Target, a fimbrial-type adhesion domain-containing protein from Chromobacterium: MKFKAMVLALSLAAPLAQAADGTLNVFGELVLSACGLDPNSQSLEVGMGLVSSQMFRKIGDRSRPVAFDIRLTECSIDTMTTVAVRFNGEADRDNGELMAINGSAAGVGIRLMGPGGGDIVLGQYSPLVGLTNGSNTLRFNAMYESTRAPVPQGQEGGIKPGSANGLAQFDLRYM

Starting design, a 75-residue minibinder: QRNRGIRYELALDPLYPVGDYNYYQLEAFRVEPDGTGTDIEDQLPTQGQGLVELPKTEDPEAYLARMRAFAEAAQ

The site spans target loops bearing Arg62 to Pro65 and Gly114 to Gly117, and strands bearing Ala67, Asp69, Arg71, Met113, Arg139 and Asn141. It mixes arginines with nonpolar patches and exposed backbone. All structures and outcomes here are computed predictions, with no experiment to confirm them.

## Variant 1: positions 16 and 27

Replacing binder tyrosine 16 and glutamate 27, with phenylalanine and isoleucine respectively, ranks far worse than the starting design, the first incumbent. Tyr16 rests against target Arg62 and Glu27 grazes target Gly116, but the variant cannot be placed reliably. The lost hydroxyl, the lost charge or both could matter.

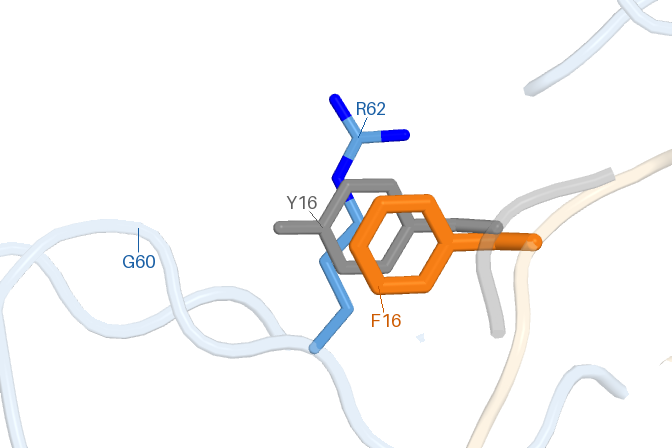
Tyrosine 16 to phenylalanine near target Gly60 and Arg62, with the old side chain gray, the new one orange and target residues blue. Throughout, dashed lines are the polar contacts of just the one model drawn; the text follows the consensus of the predictions, so the two can differ.

## Variant 2: positions 23 and 49

Tyrosine 23 to glutamine with glutamine 49 to histidine is far inferior by the score. Binder Tyr23 covers target Arg64 and Pro65, while Gln49 meets target Ala67 and Asp69. No dependable complex emerges. Losing an aromatic ring against proline may be costly, but this pair cannot separate the causes.

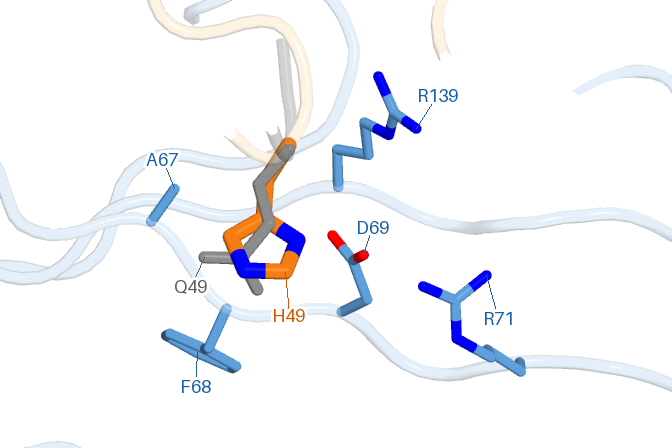
Glutamine 49 to histidine, overlaid on the incumbent's pose near target Ala67, Asp69 and Arg71.

## Variant 3: position 27

Glutamate 27 to lysine ranks worse. The glutamate only brushes target Gly116, and the variant's placement is uncertain, so contacts explain little. A positive charge may be unwelcome near this arginine-rich site.

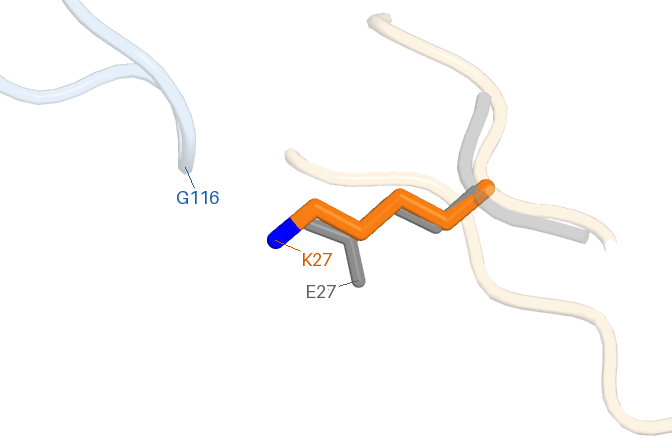
Glutamate 27 to lysine beside target Gly116.

## Variant 4: position 18

With valine 18 to aspartate, the design is inferior by the score. The binder's loop valine lies against target Ser63 and Arg64, and the aspartate version has no trustworthy pose. Despite the nearby arginine, a carboxylate seems a poor substitute for nonpolar contact.

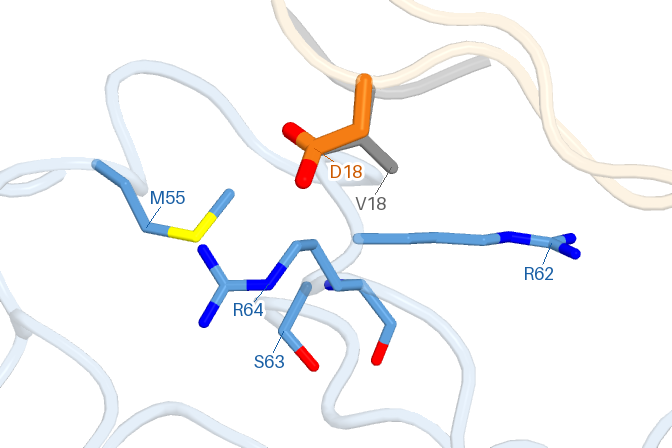
Valine 18 to aspartate, overlaid on the incumbent's pose near target Arg62, Ser63 and Arg64.

## Variant 5: position 49

Glutamine 49 to histidine alone ranks about level with the incumbent and is not kept. Histidine retains contact with target Ala67 and Asp69 and hydrogen-bonds to the latter, while binder Asp39 gains a salt bridge to target Arg139. These additions bring no net benefit. The result suggests that replacing Tyr23 drives the loss in variant 2.

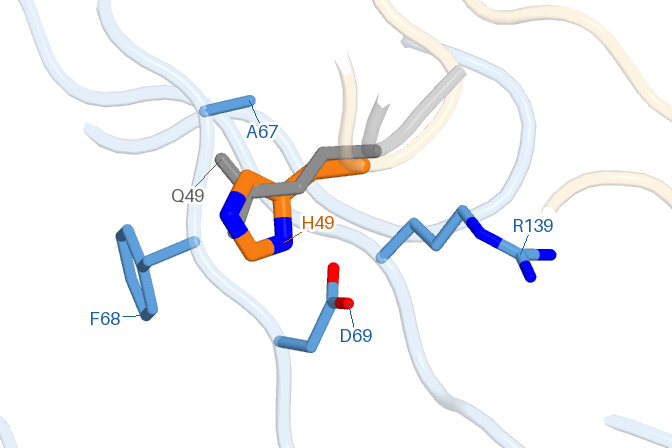
Glutamine 49 to histidine beside target Ala67, Asp69 and Arg139.

## Variant 6: position 26

Leucine 26 to methionine leaves the ranking essentially unchanged, and leucine stays. Neither side chain makes lasting contact with the target from this spot on the binder's second strand, which fits the neutral result.

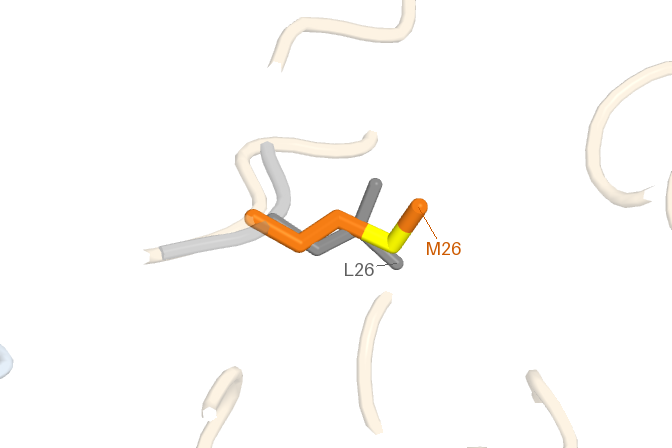
Leucine 26 to methionine, with no target residue close enough to draw.

## Variant 7: position 50

Glycine 50 to tryptophan is inferior by the score. This binder loop glycine sits just within reach of target Arg139, and the variant finds no convincing placement. The bulky ring may crowd the interface, or the loop may need glycine's backbone freedom.

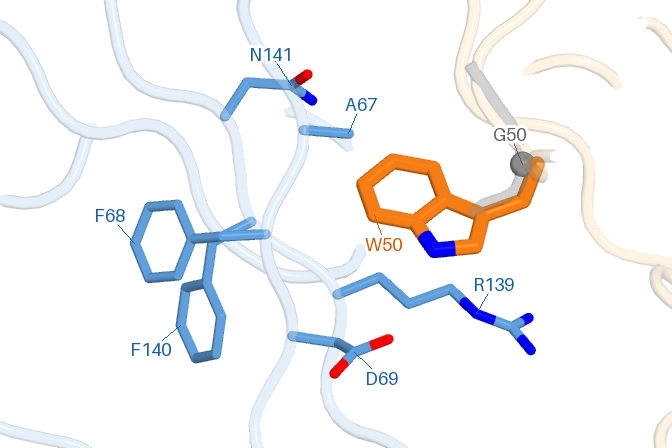
Glycine 50 to tryptophan near target Ala67, Arg139 and Asn141.

## Variant 8: positions 13 and 51

Together, aspartate 13 to lysine and leucine 51 to lysine rank far worse. Binder Asp13 contacts target Gly116, and Leu51 sits against target Pro65. The new complex is too uncertain to read. A charge on the proline's nonpolar surface is a plausible liability, though either replacement could be responsible.

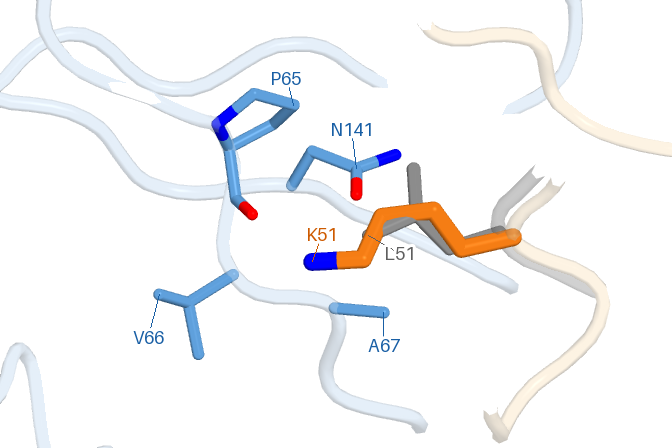
Leucine 51 to lysine, overlaid on the incumbent's pose near target Pro65, Ala67 and Asn141.

## Variant 9: position 51

Leucine 51 to valine ranks worse. Valine stays hydrophobic but is shorter, so it may fail to reach target Pro65 as leucine does. Without a reliable pose, that remains an inference.

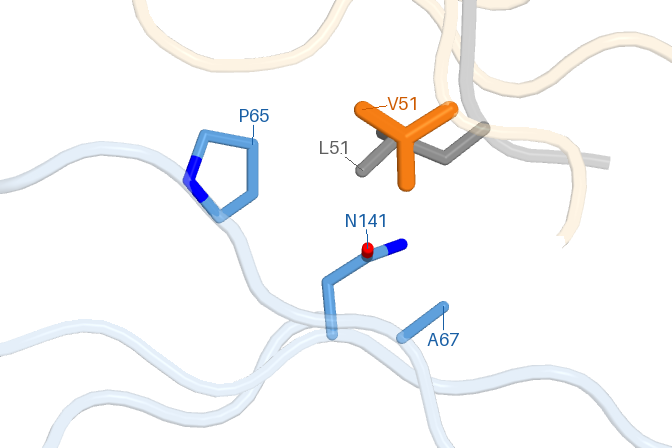
Leucine 51 to valine beside target Pro65, Ala67 and Asn141.

## Variant 10: position 50

Glycine 50 to glutamate leaves the design far inferior by the score. Glycine lightly touches target Arg139, but the variant yields no credible pose in which to look for a salt bridge. Since tryptophan also loses, limited room or loop geometry is a likely common cause.

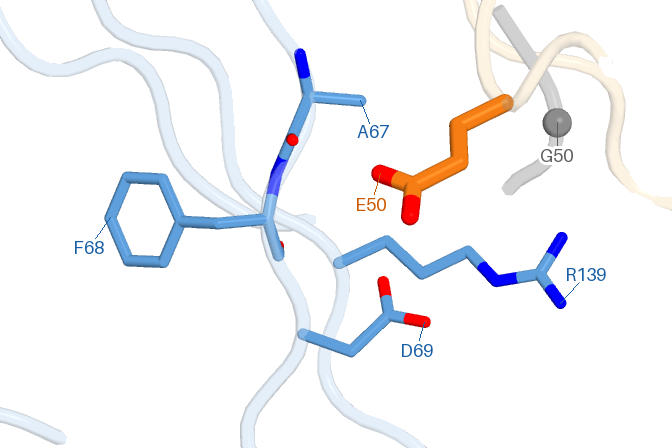
Glycine 50 to glutamate, overlaid on the incumbent's pose near target Asp69 and Arg139.

## Variant 11: position 13

Aspartate 13 to histidine ranks better and becomes the incumbent. Both residues lie against target Gly116, and binder Gln25 now gains a hydrogen bond to the backbone of target Gly114. The flat ring may settle more comfortably on this glycine-rich loop than a carboxylate does.

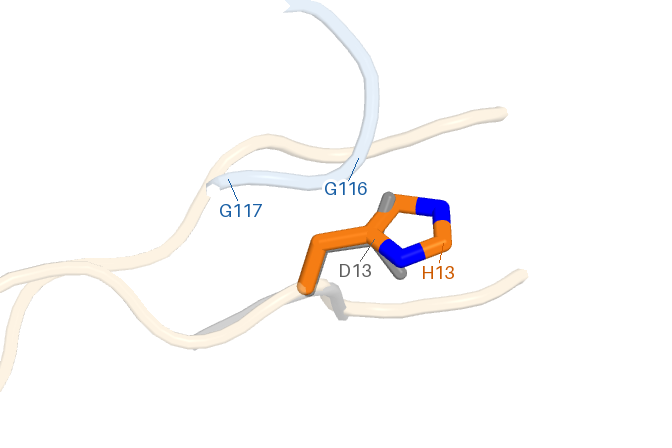
Aspartate 13 to histidine beside target Gly116 and Gly117.

## Variant 12: position 41

Glutamate 41 to valine is far superior by the score and is carried forward with His13. Valine gives up glutamate's salt bridge to target Arg139 but still leans on that residue, and binder Asp39 takes over the charge pairing. Valine plausibly suits the arginine's hydrocarbon stem while aspartate serves its charged tip. The Asp39 bridge also appears in the neutral variant 5, so it is unlikely to explain the gain alone.

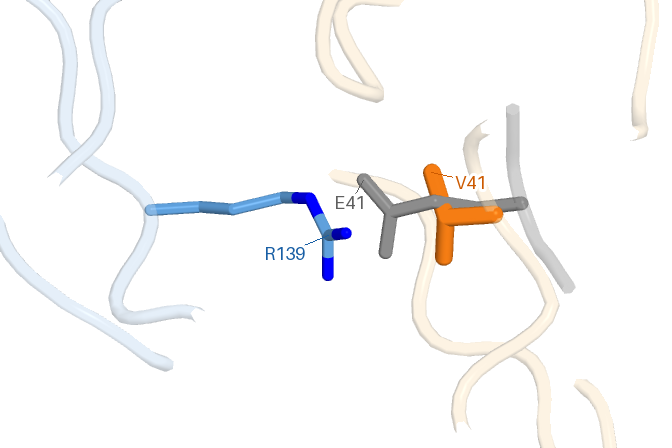
Glutamate 41 to valine beside target Arg139.

## Variant 13: positions 25 and 49

Glutamine 25 to asparagine with glutamine 49 to lysine ranks better, and both enter the incumbent. Binder Gln25 hydrogen-bonds to the target backbone at Gly114, Gly116 and Arg139 and rests on that arginine. The shorter Asn25 bonds to the backbone at target Pro115 and Arg139.

Binder Lys49 keeps the contact with target Ala67, adds Phe68, and turns a hydrogen bond with Asp69 into a salt bridge, although it approaches the like charge of target Arg71. Either replacement, or both, could supply the gain.

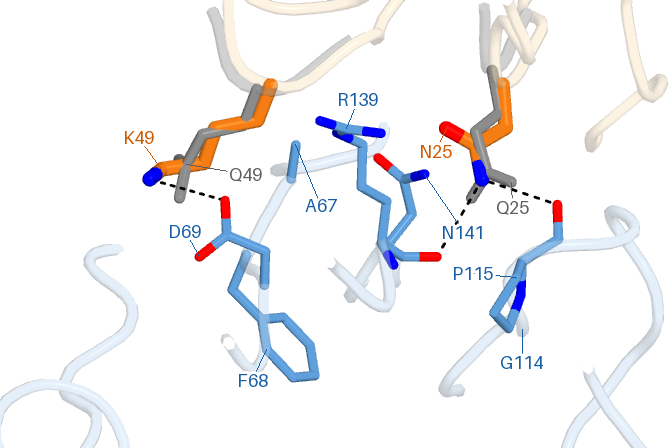
Glutamine 25 to asparagine and glutamine 49 to lysine among target Phe68, Asp69, Pro115 and Arg139.

## Variant 14: positions 41 and 51

Combining valine 41 to serine with leucine 51 to threonine ranks far worse. Nonpolar contacts with target Arg139 and Pro65 give way to hydrogen bonds with target Arg139 and Asn141. Binder Asn25 also bonds to Asn141, while Lys49 loses its bridge to target Asp69, its Phe68 contact and its proximity to Arg71. The new polar bonds apparently cannot repay these losses, though each replacement's share is unknown.

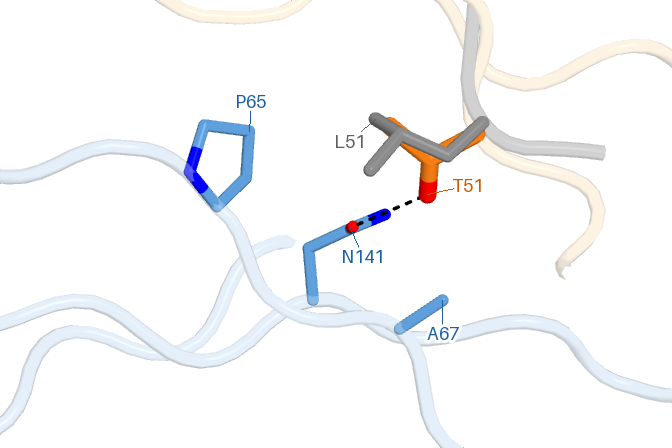
Leucine 51 to threonine beside target Pro65, Ala67 and Asn141.

## Variant 15: positions 16 and 23

Tyrosine 16 to phenylalanine plus tyrosine 23 to isoleucine is far inferior by the score. The tyrosines cover target Arg62, Arg64 and Pro65, and without them the binder's position is unresolved. Both sites figure in earlier losing pairs, but neither replacement is tested alone.

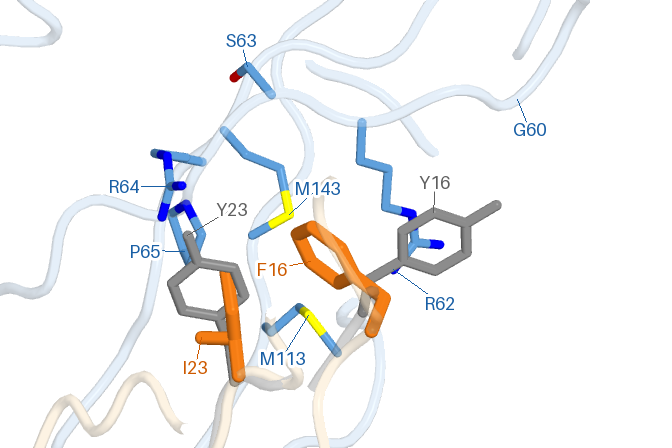
Tyrosine 16 to phenylalanine and tyrosine 23 to isoleucine near target Arg62, Arg64 and Pro65.

## Variant 16: position 16

After tyrosine 16 to glutamate, the design ranks far worse. Glutamate still touches target Arg62 but forms no salt bridge. Binder Asn25 shifts its hydrogen bonding from the backbone of target Arg139 to that of Gly114 and to Asn141. Arg62 seems to favor tyrosine's broad side chain over a simple opposite charge.

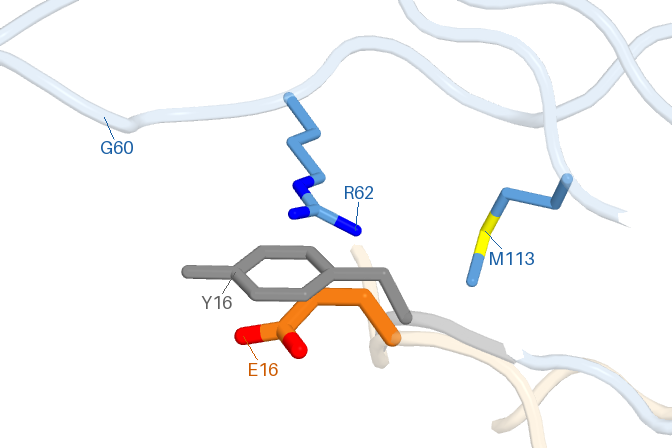
Tyrosine 16 to glutamate near target Gly60, Arg62 and Met113.

## Variant 17: position 49

Lysine 49 to histidine is inferior by the score, so lysine stays. Histidine contacts target Ala67 and hydrogen-bonds to Asp69, but lacks the salt bridge and the Phe68 contact. Those interactions appear to outweigh any repulsion from target Arg71, suggesting that lysine contributes to the gain in variant 13.

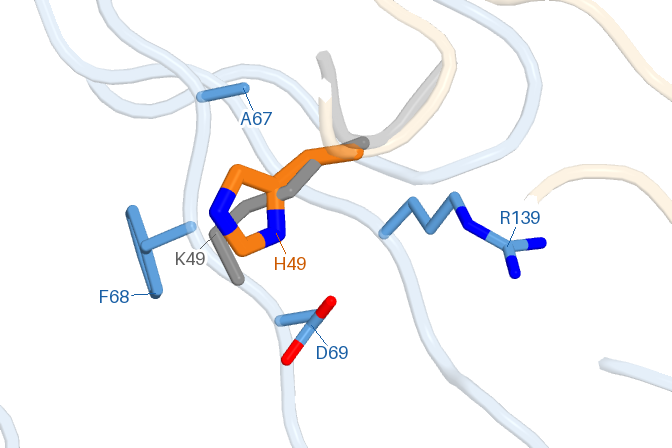
Lysine 49 to histidine beside target Ala67, Phe68 and Asp69.

## The resulting design

The best design overall is variant 13: QRNRGIRYELALHPLYPVGDYNYYNLEAFRVEPDGTGTDIVDQLPTQGKGLVELPKTEDPEAYLARMRAFAEAAQ

It carries aspartate 13 to histidine, glutamine 25 to asparagine, glutamate 41 to valine and glutamine 49 to lysine. It ranks far better than the start, and its interface is predicted with confidence.

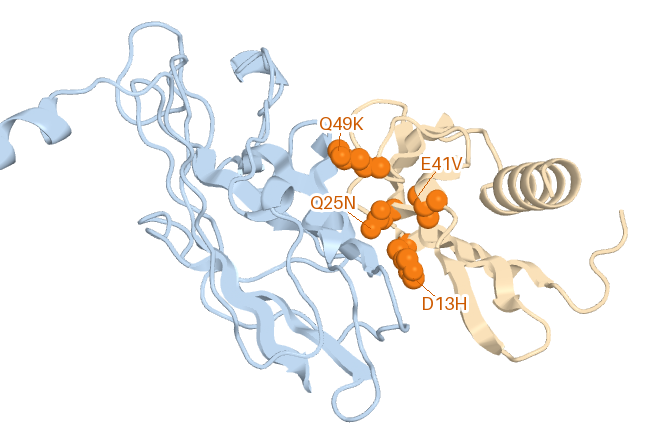
The whole final complex, with the target pale blue, the binder pale orange and side chains that differ from the start as orange spheres.

## What the predictions favor

The predictions favor nonpolar and aromatic cover over target Arg62 to Pro65, supplied by binder Tyr16, Val18, Tyr23 and Leu51. The evidence for Tyr23 comes only from paired replacements. Binder Leu15, never varied, extends this cover to target Met113, Gly117 and Asn141. Along the target's glycine-rich loop, histidine is preferred to aspartate at binder position 13, and an amide at 25 provides backbone hydrogen bonds.

Charge is favored in particular places. Binder Lys49 pairs with target Asp69, while target Arg139 takes nonpolar contact from binder Val41 and a salt bridge from binder Asp39. Binder Asp42 bridges target Arg71 and Arg139, though neither binder aspartate is tested by replacement.

The predictions argue against acids at binder positions 16, 18 and 50, however inviting the nearby arginines look. They also disfavor lysine at 27, bulk in place of Gly50, and shortening Leu51, with polar replacements at 51 appearing only in losing pairs.